Nanobody recognition of an ArsR-type helix-turn-helix protein

The target is an HTH arsR-type domain-containing protein from Candidatus Woesearchaeota: MQMSAKQTPKQTLASARHSPRMLAAFYKALGDEQRLAILRQLAQQGEQCICDIAHSLGRDQSVAYRHIRMLEAAGLVLTRKDGPYLLCRIAPGAKKHLEEPPCLKASRRR

The starting nanobody (VHH) is: DVQLQESGGGLVQAGGSLRLSCAASGSISDLRSVGWWRQAPGKEREFVARILDSGDTFLADSVKGRFTISIDSAENTLALQMNRLKPEDTAVYYCFASRSDQYWGQGTQVTVSS

Predicted starting complex, target first:
């Protein structure tokens, strides 16, 4: 039966744009101290090459690259090539995920 | 290679202003980015401000609204205008530049007295 249950696009778990599975993968990409540090650095300092990110982490470039690929796949980082360098910048709107969760912020103080 | 030399540091009272300059031996236009870092005694060096070759600027949250970074293309210098200085801004300020490698100046002391 064809439903007129074109119910209002009630914002369900699988909101208009994202399924629960996609949301879980997104938060998994955020759930790493080094990846959060990369995002904070890019948000504050702007576009950087993989080499700068590796230096900041104290890791080799292959480790930094793997983190960047995970962040890029989650839509949190954008990359572009400039000659031999891979440049990384924080994606639009990703900065909001670096703020303290509202529940933690509210319990801290007013 | 690029050699960087800072100037303009000194002693200033809280609420005052200073302007730091950084002279570069090569053309600043050939660099991917130029900027300023600072290091207070006993602390790690921290980011202050940066200009990319695109012209985009970035400042640390602790200095936004108070510091301005700029390039004087005619003089081939990088500047940091520091207003409403606080004792917490006391540090050695380093000019840095990036291309394929990072280049650092020797630093200039800024001391903000209360």
């Amino acid at each position: 039966m064809q439903m007129s249950a074109k119910q209002t696009p009630k914002q369900t778990l699988a909101s208009a744009r994202h399924s629960p599975r996609m949301l879980a993968a997104f938060y998994k990409a955020l759930g790493d101290e080094q990846r959060l540090a990369i995002l904070r650095q890019l948000a504050q300092q702007g576009e950087q090459c993989i080499c700068d990110i590796a230096h900041s982490l104290g890791r080799d470039q292959s480790v930094a690259y793997r983190h960047i690929r995970m962040l890029e796949a989650a839509g949190l980082v954008l990359t572009r090539k400039d000659g031999p360098y891979l440049l990384c910048r924080i994606a639009p709107g990703a900065k909001k995920h670096l703020e303290e969760p509202p529940c933690l912020k509210a319990s801290r103080r007013r | 290679d690029v050699q960087l030399q800072e100037s303009g540091g000194g002693l200033v009272q809280a609420g005052g202003s200073l302007r730091l300059s950084c002279a570069a031996s090569g053309s600043i236009s050939d660099l991917r980015s130029v900027g300023w870092w600072r290091q207070a005694p006993g602390k790690e060096r921290e980011f202050v401000a940066r200009i990319l070759d695109s012209g985009d600027t970035f400042l640390a949250d602790s200095v936004k609204g108070r510091f301005t970074i700029s390039i004087d293309s005619a003089e081939n210098t990088l500047a940091l205008q520091m207003n409403r200085l606080k004792p917490e801004d006391t540090a050695v300020y380093y000019c840095f530049a990036s291309r394929s490698d990072q280049y650092w100046g020797q630093g200039t002391q800024v001391t903000v007295s209360s």

The site comprises target residues Q44, Q45, C51, D52 and H55 in helices, G46 through C49 in a loop, and D82, Y85 and L87 in strands. Initially, nanobody W37, F47 and F58 rest against target Q45 and its neighbors, while nanobody R50 hydrogen-bonds to the backbone of target Q45 and E47. Nanobody R32 pairs with target D82 and lies against target Y85.

Numbering is sequential along each chain rather than by an antibody scheme, and residues belong to the nanobody unless assigned to the target. Every structure and effect described comes from a computed prediction of the interface, not from measurement.

1. R32Y in CDR1 with D56T in CDR2 is predicted to be deleterious. R32 had supplied the salt bridge to target D82, whereas D56 had no regular partner. Losing that charge pair may be the cost, but the variant cannot be placed reliably. The starting design remains the current lead.

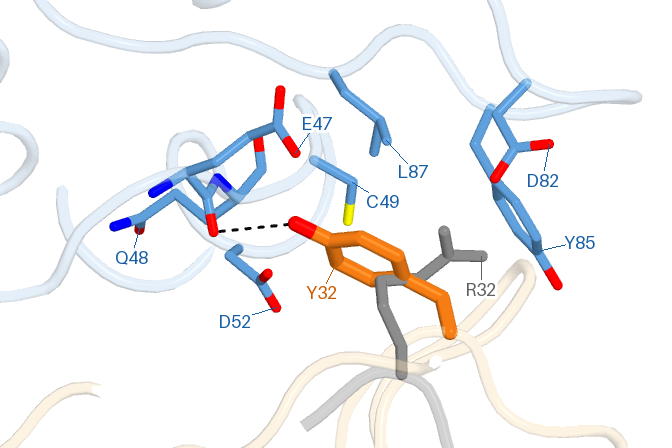
R32Y, with the old side chain in gray, the new in orange, and target residues including D52, D82 and Y85 in blue. Each close-up shows one of several predicted models, with close polar atoms joined by dashes; some don't hold up in repeat predictions, and the text doesn't count them.

2. S100G with Q102R, both in CDR3, improves predicted binding. Q102 only grazed target D52; R102 forms a salt bridge with it and leans on target H55. G100 makes only glancing contacts, and R99 gains a backbone hydrogen bond to target Y85. The new charge pair is a plausible cause, though glycine's flexibility may contribute. Both mutations are carried forward.

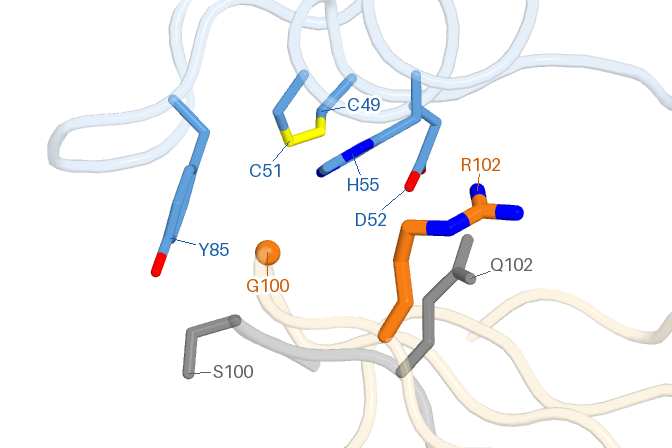
Q102R and S100G beside target C49, C51, D52, H55 and Y85.

3. R99I in CDR3 is predicted to be neutral. Either residue hydrogen-bonds to target Y85 through the backbone, which probably explains why the side chain matters little. The current lead keeps R99.

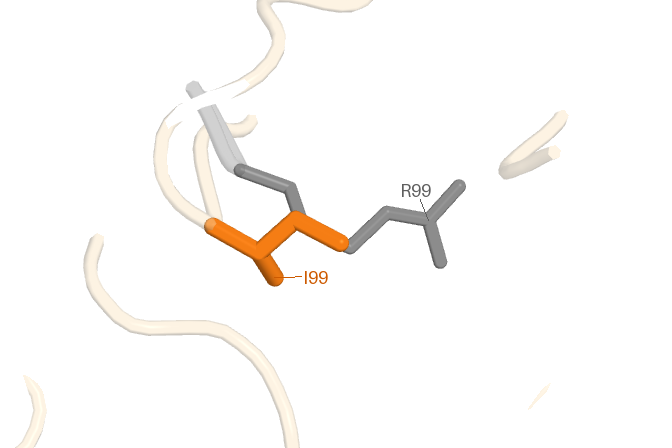
R99I, with no target residue near enough to draw.

4. The combination of R32Y with D53R and F58Y in CDR2 is favored by the calculation. In the current lead R32 only rested on target L87. Y32 fits against target Q48, C49, D52, Y85 and L87, hydrogen-bonding to target D52 and the backbone of target C49. Where D53 had no partner, R53 makes a salt bridge to target D82 and a hydrogen bond to its backbone. Y58 extends its predecessor's contacts to target E47, although D56 now lies near that like charge and R99 loses its backbone bond. Tyrosine may suit position 32 here, unlike in design 1, because R53 attends to target D82. This design becomes the current lead.

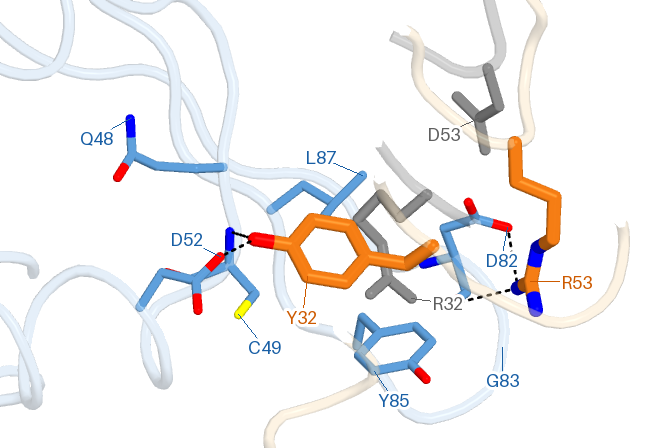
R32Y and D53R with target residues including C49, D52, D82 and Y85.

5. L52Y in CDR2 is predicted to bind much worse. L52 lay against target E47, and the variant has no dependable placement. The larger ring may not fit beside the target loop, so L52 stays.

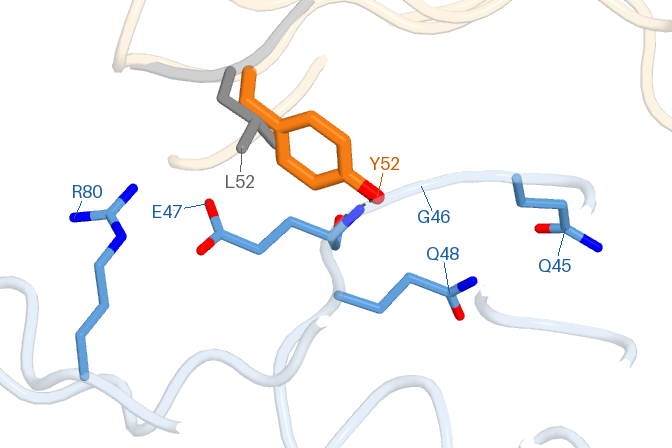
L52Y near target Q45, G46, E47, Q48 and R80.

6. With D56M and R102N, predicted binding is sharply reduced. M56 removes the like charge near target E47 but finds no partner. N102 touches and hydrogen-bonds to target H55, without arginine's salt bridge to target D52. That aspartate pairs with R50 instead and loses its bond to Y32. This rearrangement probably outweighs any relief of repulsion, and neither mutation is kept.

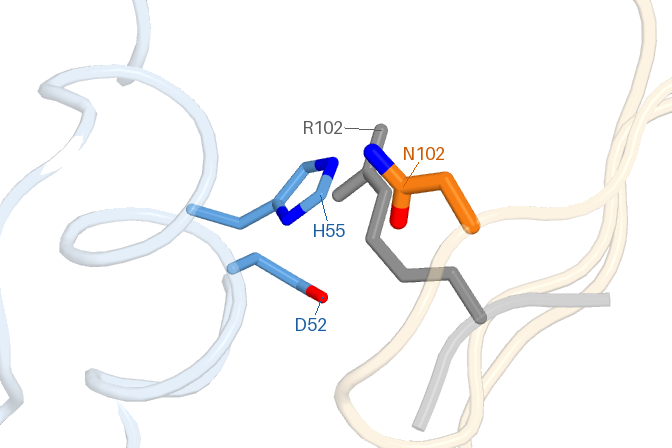
R102N beside target D52 and H55.

7. R53G with Y58F is strongly disfavored. Glycine gives up both bonds to target D82, and F58 no longer reaches target E47. Packing also lapses between Y32 and target D52, and between W37 and target Q45, suggesting that the pair loosens the wider interface.

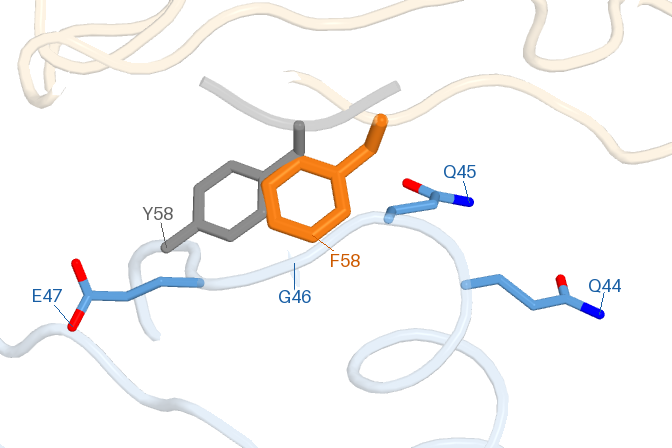
Y58F beside target Q44, Q45, G46 and E47.

8. R53K alone is predicted to be deleterious. Lysine retains the charge but does not hold target D82 as arginine did, and Y32 loses its packing and hydrogen bond with target D52. Arginine's reach and branched hydrogen-bond donors appear to matter beyond charge alone. R53 stays.

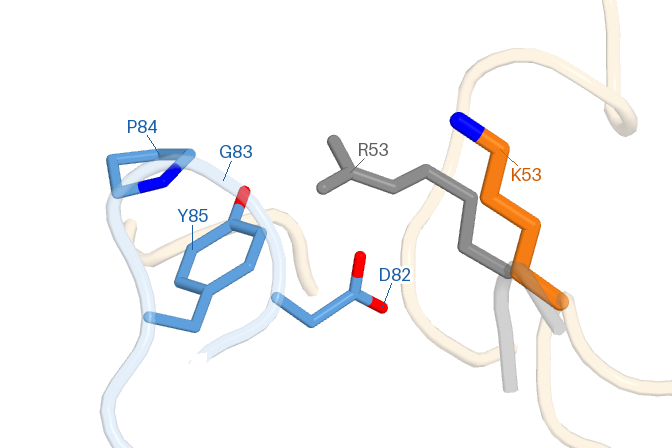
R53K with target D82, G83, P84 and Y85.

9. D56E reduces predicted binding. Unlike aspartate, the longer acid is not close to target E47, but Y58 also loses contact with that residue. The lost packing may cost more than the eased repulsion returns, and D56 is retained.

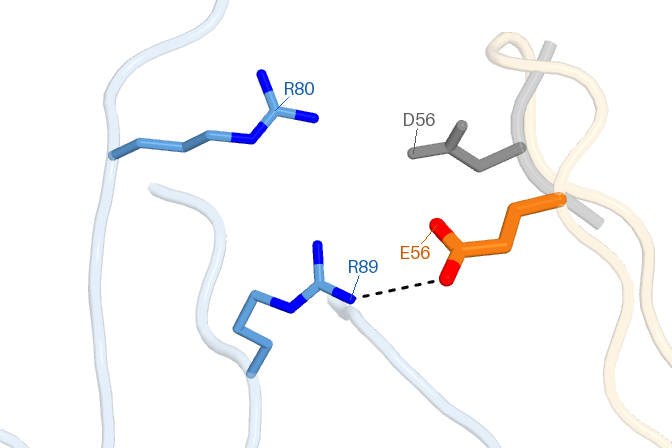
D56E with target R80 and R89.

10. S54Y in CDR2 is disfavored by the calculation. Serine merely brushed target R80, whereas tyrosine lies against target D82 and hydrogen-bonds to it. However, Y32 exchanges its hold on target D52 for bonds to the backbone of target E47 and Q48, and Y58 leaves target E47. The new contacts seem to displace more useful ones, and S54 stays.

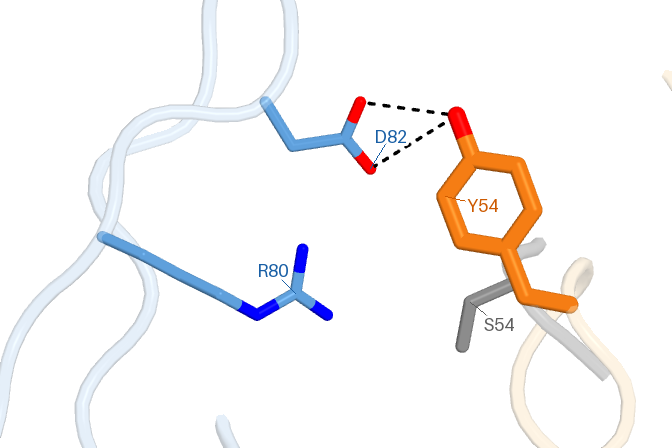
S54Y beside target R80 and D82.

11. Y32K with R102T is predicted to be highly deleterious. The pair removes the broadly packed tyrosine ring and the salt bridge to target D52. Either loss could be responsible, and the modelled complex is too uncertain to show what replaces them.

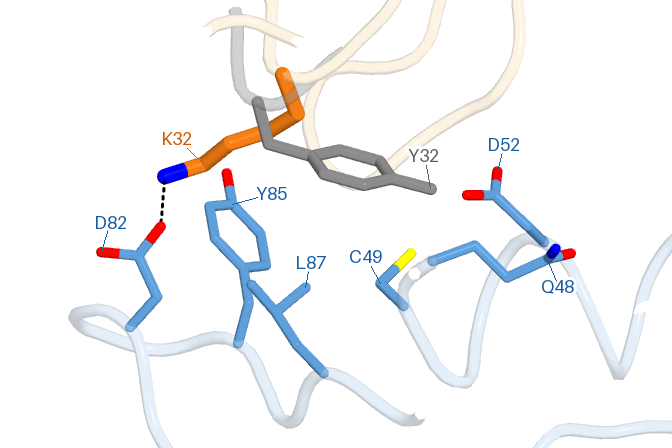
Y32K among target Q48, C49, D52, D82, Y85 and L87.

12. The CDR3 pair S98D and R102E is predicted to bind far worse. S98 had hydrogen-bonded to target D52, and R102 had balanced its charge. No trustworthy arrangement emerges, but acids facing an aspartate would be expected to repel it.

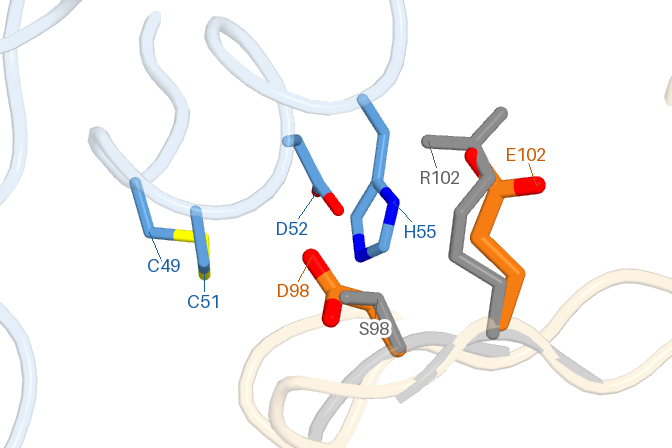
R102E and S98D, superimposed on the earlier design's pose, with target C49, C51, D52 and H55.

13. Y32N with G100S greatly reduces predicted binding. N32 still bonds to target D52 and touches target C49 and Y85, but loses target Q48, L87 and the bond to the target C49 backbone. G100 had a backbone hydrogen bond to target H55; S100 only skims target C51 and H55. Both the missing ring and a less flexible CDR3 may contribute.

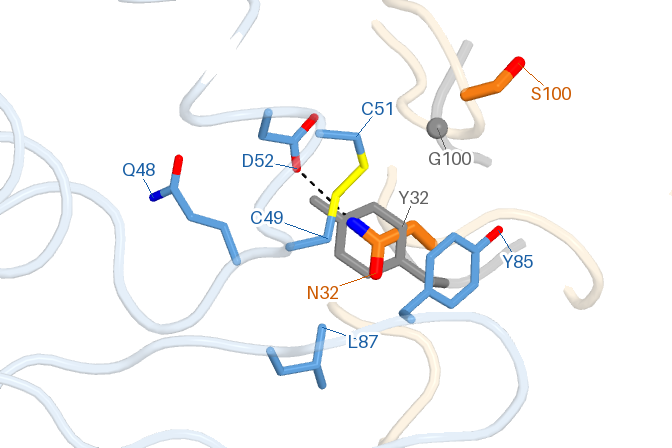
Y32N and G100S with target residues including C49, C51, D52 and Y85.

14. R50L, R53Q and D56S together are strongly disfavored. They strip CDR2 of the arginines that bonded to target D82 and the backbone of target Q45 and E47. Removing the acid at 56 apparently cannot compensate, although the variant's position is unresolved. Design 4 is still the current lead.

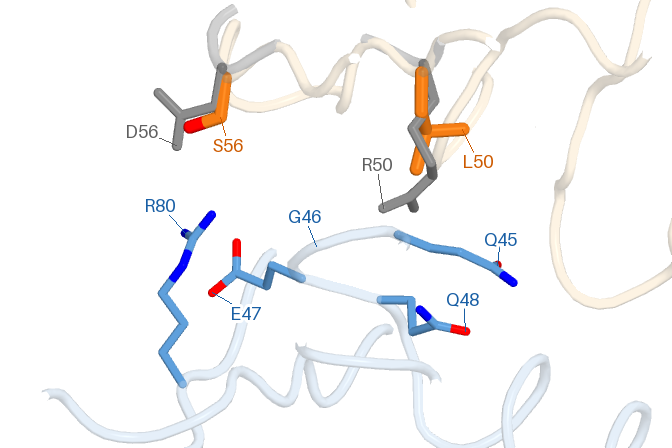
R50L and D56S, superimposed on the earlier design's pose, with target Q45 through Q48 and R80.

15. L31F in CDR1 is predicted to be beneficial. Neither side chain has a lasting contact with the target, although R99 regains its backbone bond to target Y85. Direct contacts do not explain the gain, which may reflect a change in loop shape. F31 joins the current lead.

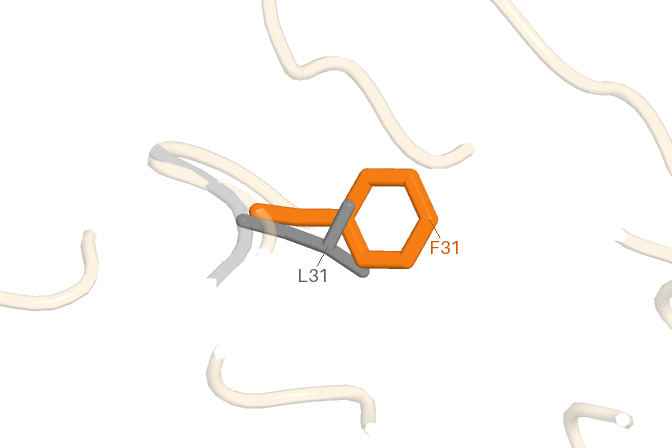
L31F, with no target residue within drawing distance.

16. With Y32R, R53E and Y58F, predicted binding is greatly reduced. R32 pairs with target D82 and touches target L87, but lacks tyrosine's other contacts. E53 sets a negative charge beside target D82, and F58 loses target E47. R50 now rests on target Q45 while W37 leaves it, and S98 releases target D52. Moving the salt bridge to position 32 seems a poor substitute for having both Y32 and R53.

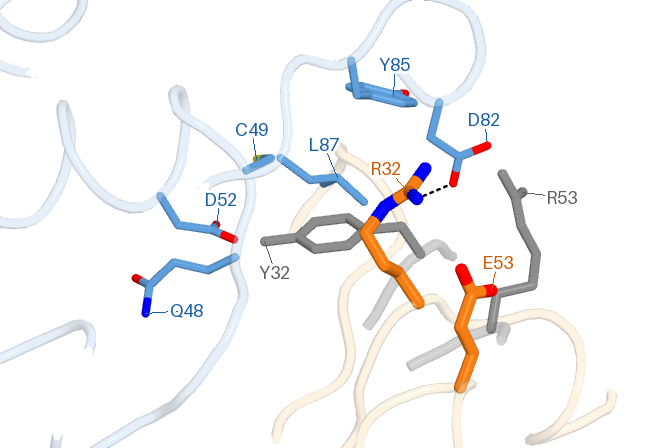
Y32R and R53E with target residues including D52, D82, Y85 and L87.

17. R102F is predicted to bind much worse. The ring lies against target D52 and H55 but cannot reproduce arginine's salt bridge and hydrogen bond. As in design 6, R50 pairs with target D52, here losing its bond to the target Q45 backbone. This single mutation suggests that packing alone is insufficient at 102.

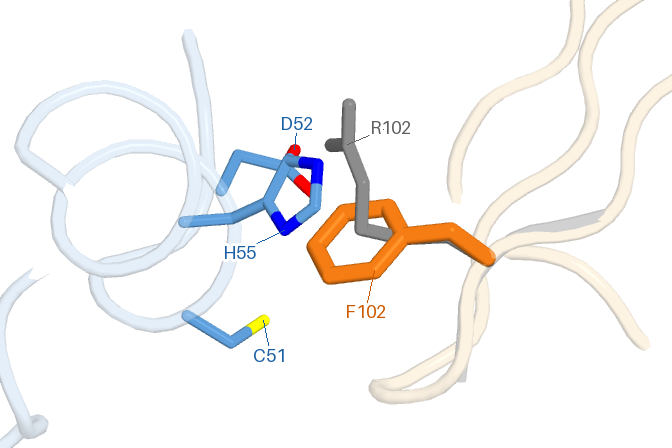
R102F beside target C51, D52 and H55.

The best design overall is design 15, carrying L31F, R32Y, D53R, F58Y, S100G and Q102R. It is predicted to bind far better than the start, with moderate confidence in the modelled interface.

Its sequence is: DVQLQESGGGLVQAGGSLRLSCAASGSISDFYSVGWWRQAPGKEREFVARILRSGDTYLADSVKGRFTISIDSAENTLALQMNRLKPEDTAVYYCFASRGDRYWGQGTQVTVSS

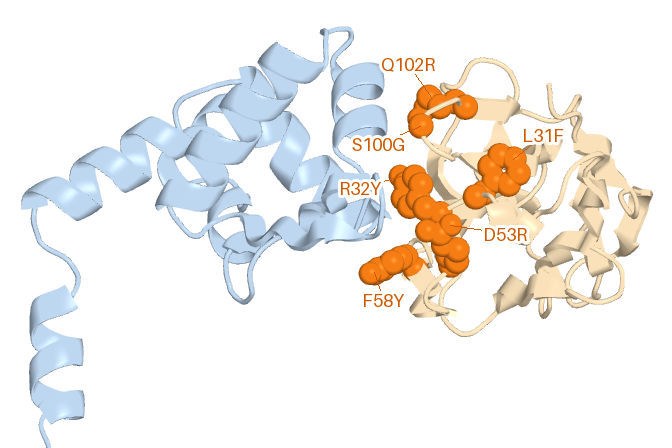
The final complex, with the target pale blue, the nanobody pale orange, and side chains that differ from the start as orange spheres.

The predictions favor a binder that meets this acidic site with well-placed arginines: R102 at target D52 and H55, and R53 at target D82. Single mutations support both, and even lysine falls short at 53. With R53 present, the favored designs have Y32, whose ring spans the target's loop and strand residues and which joins S98 in hydrogen-bonding to target D52. W37, F47, R50 and Y58 cover target Q44 through E47 with aromatic packing and bonds to the backbone. F31 appears to help indirectly, position 99 tolerates isoleucine, and the separate contributions of Y58 and G100 remain unknown.

The calculation disfavors tyrosine at nanobody positions 52 and 54, glutamate at 56, and designs that put acids opposite target D52 or D82. An added contact or a relieved repulsion is not predicted to help when it disturbs the existing contacts of Y32, Y58 or the arginines.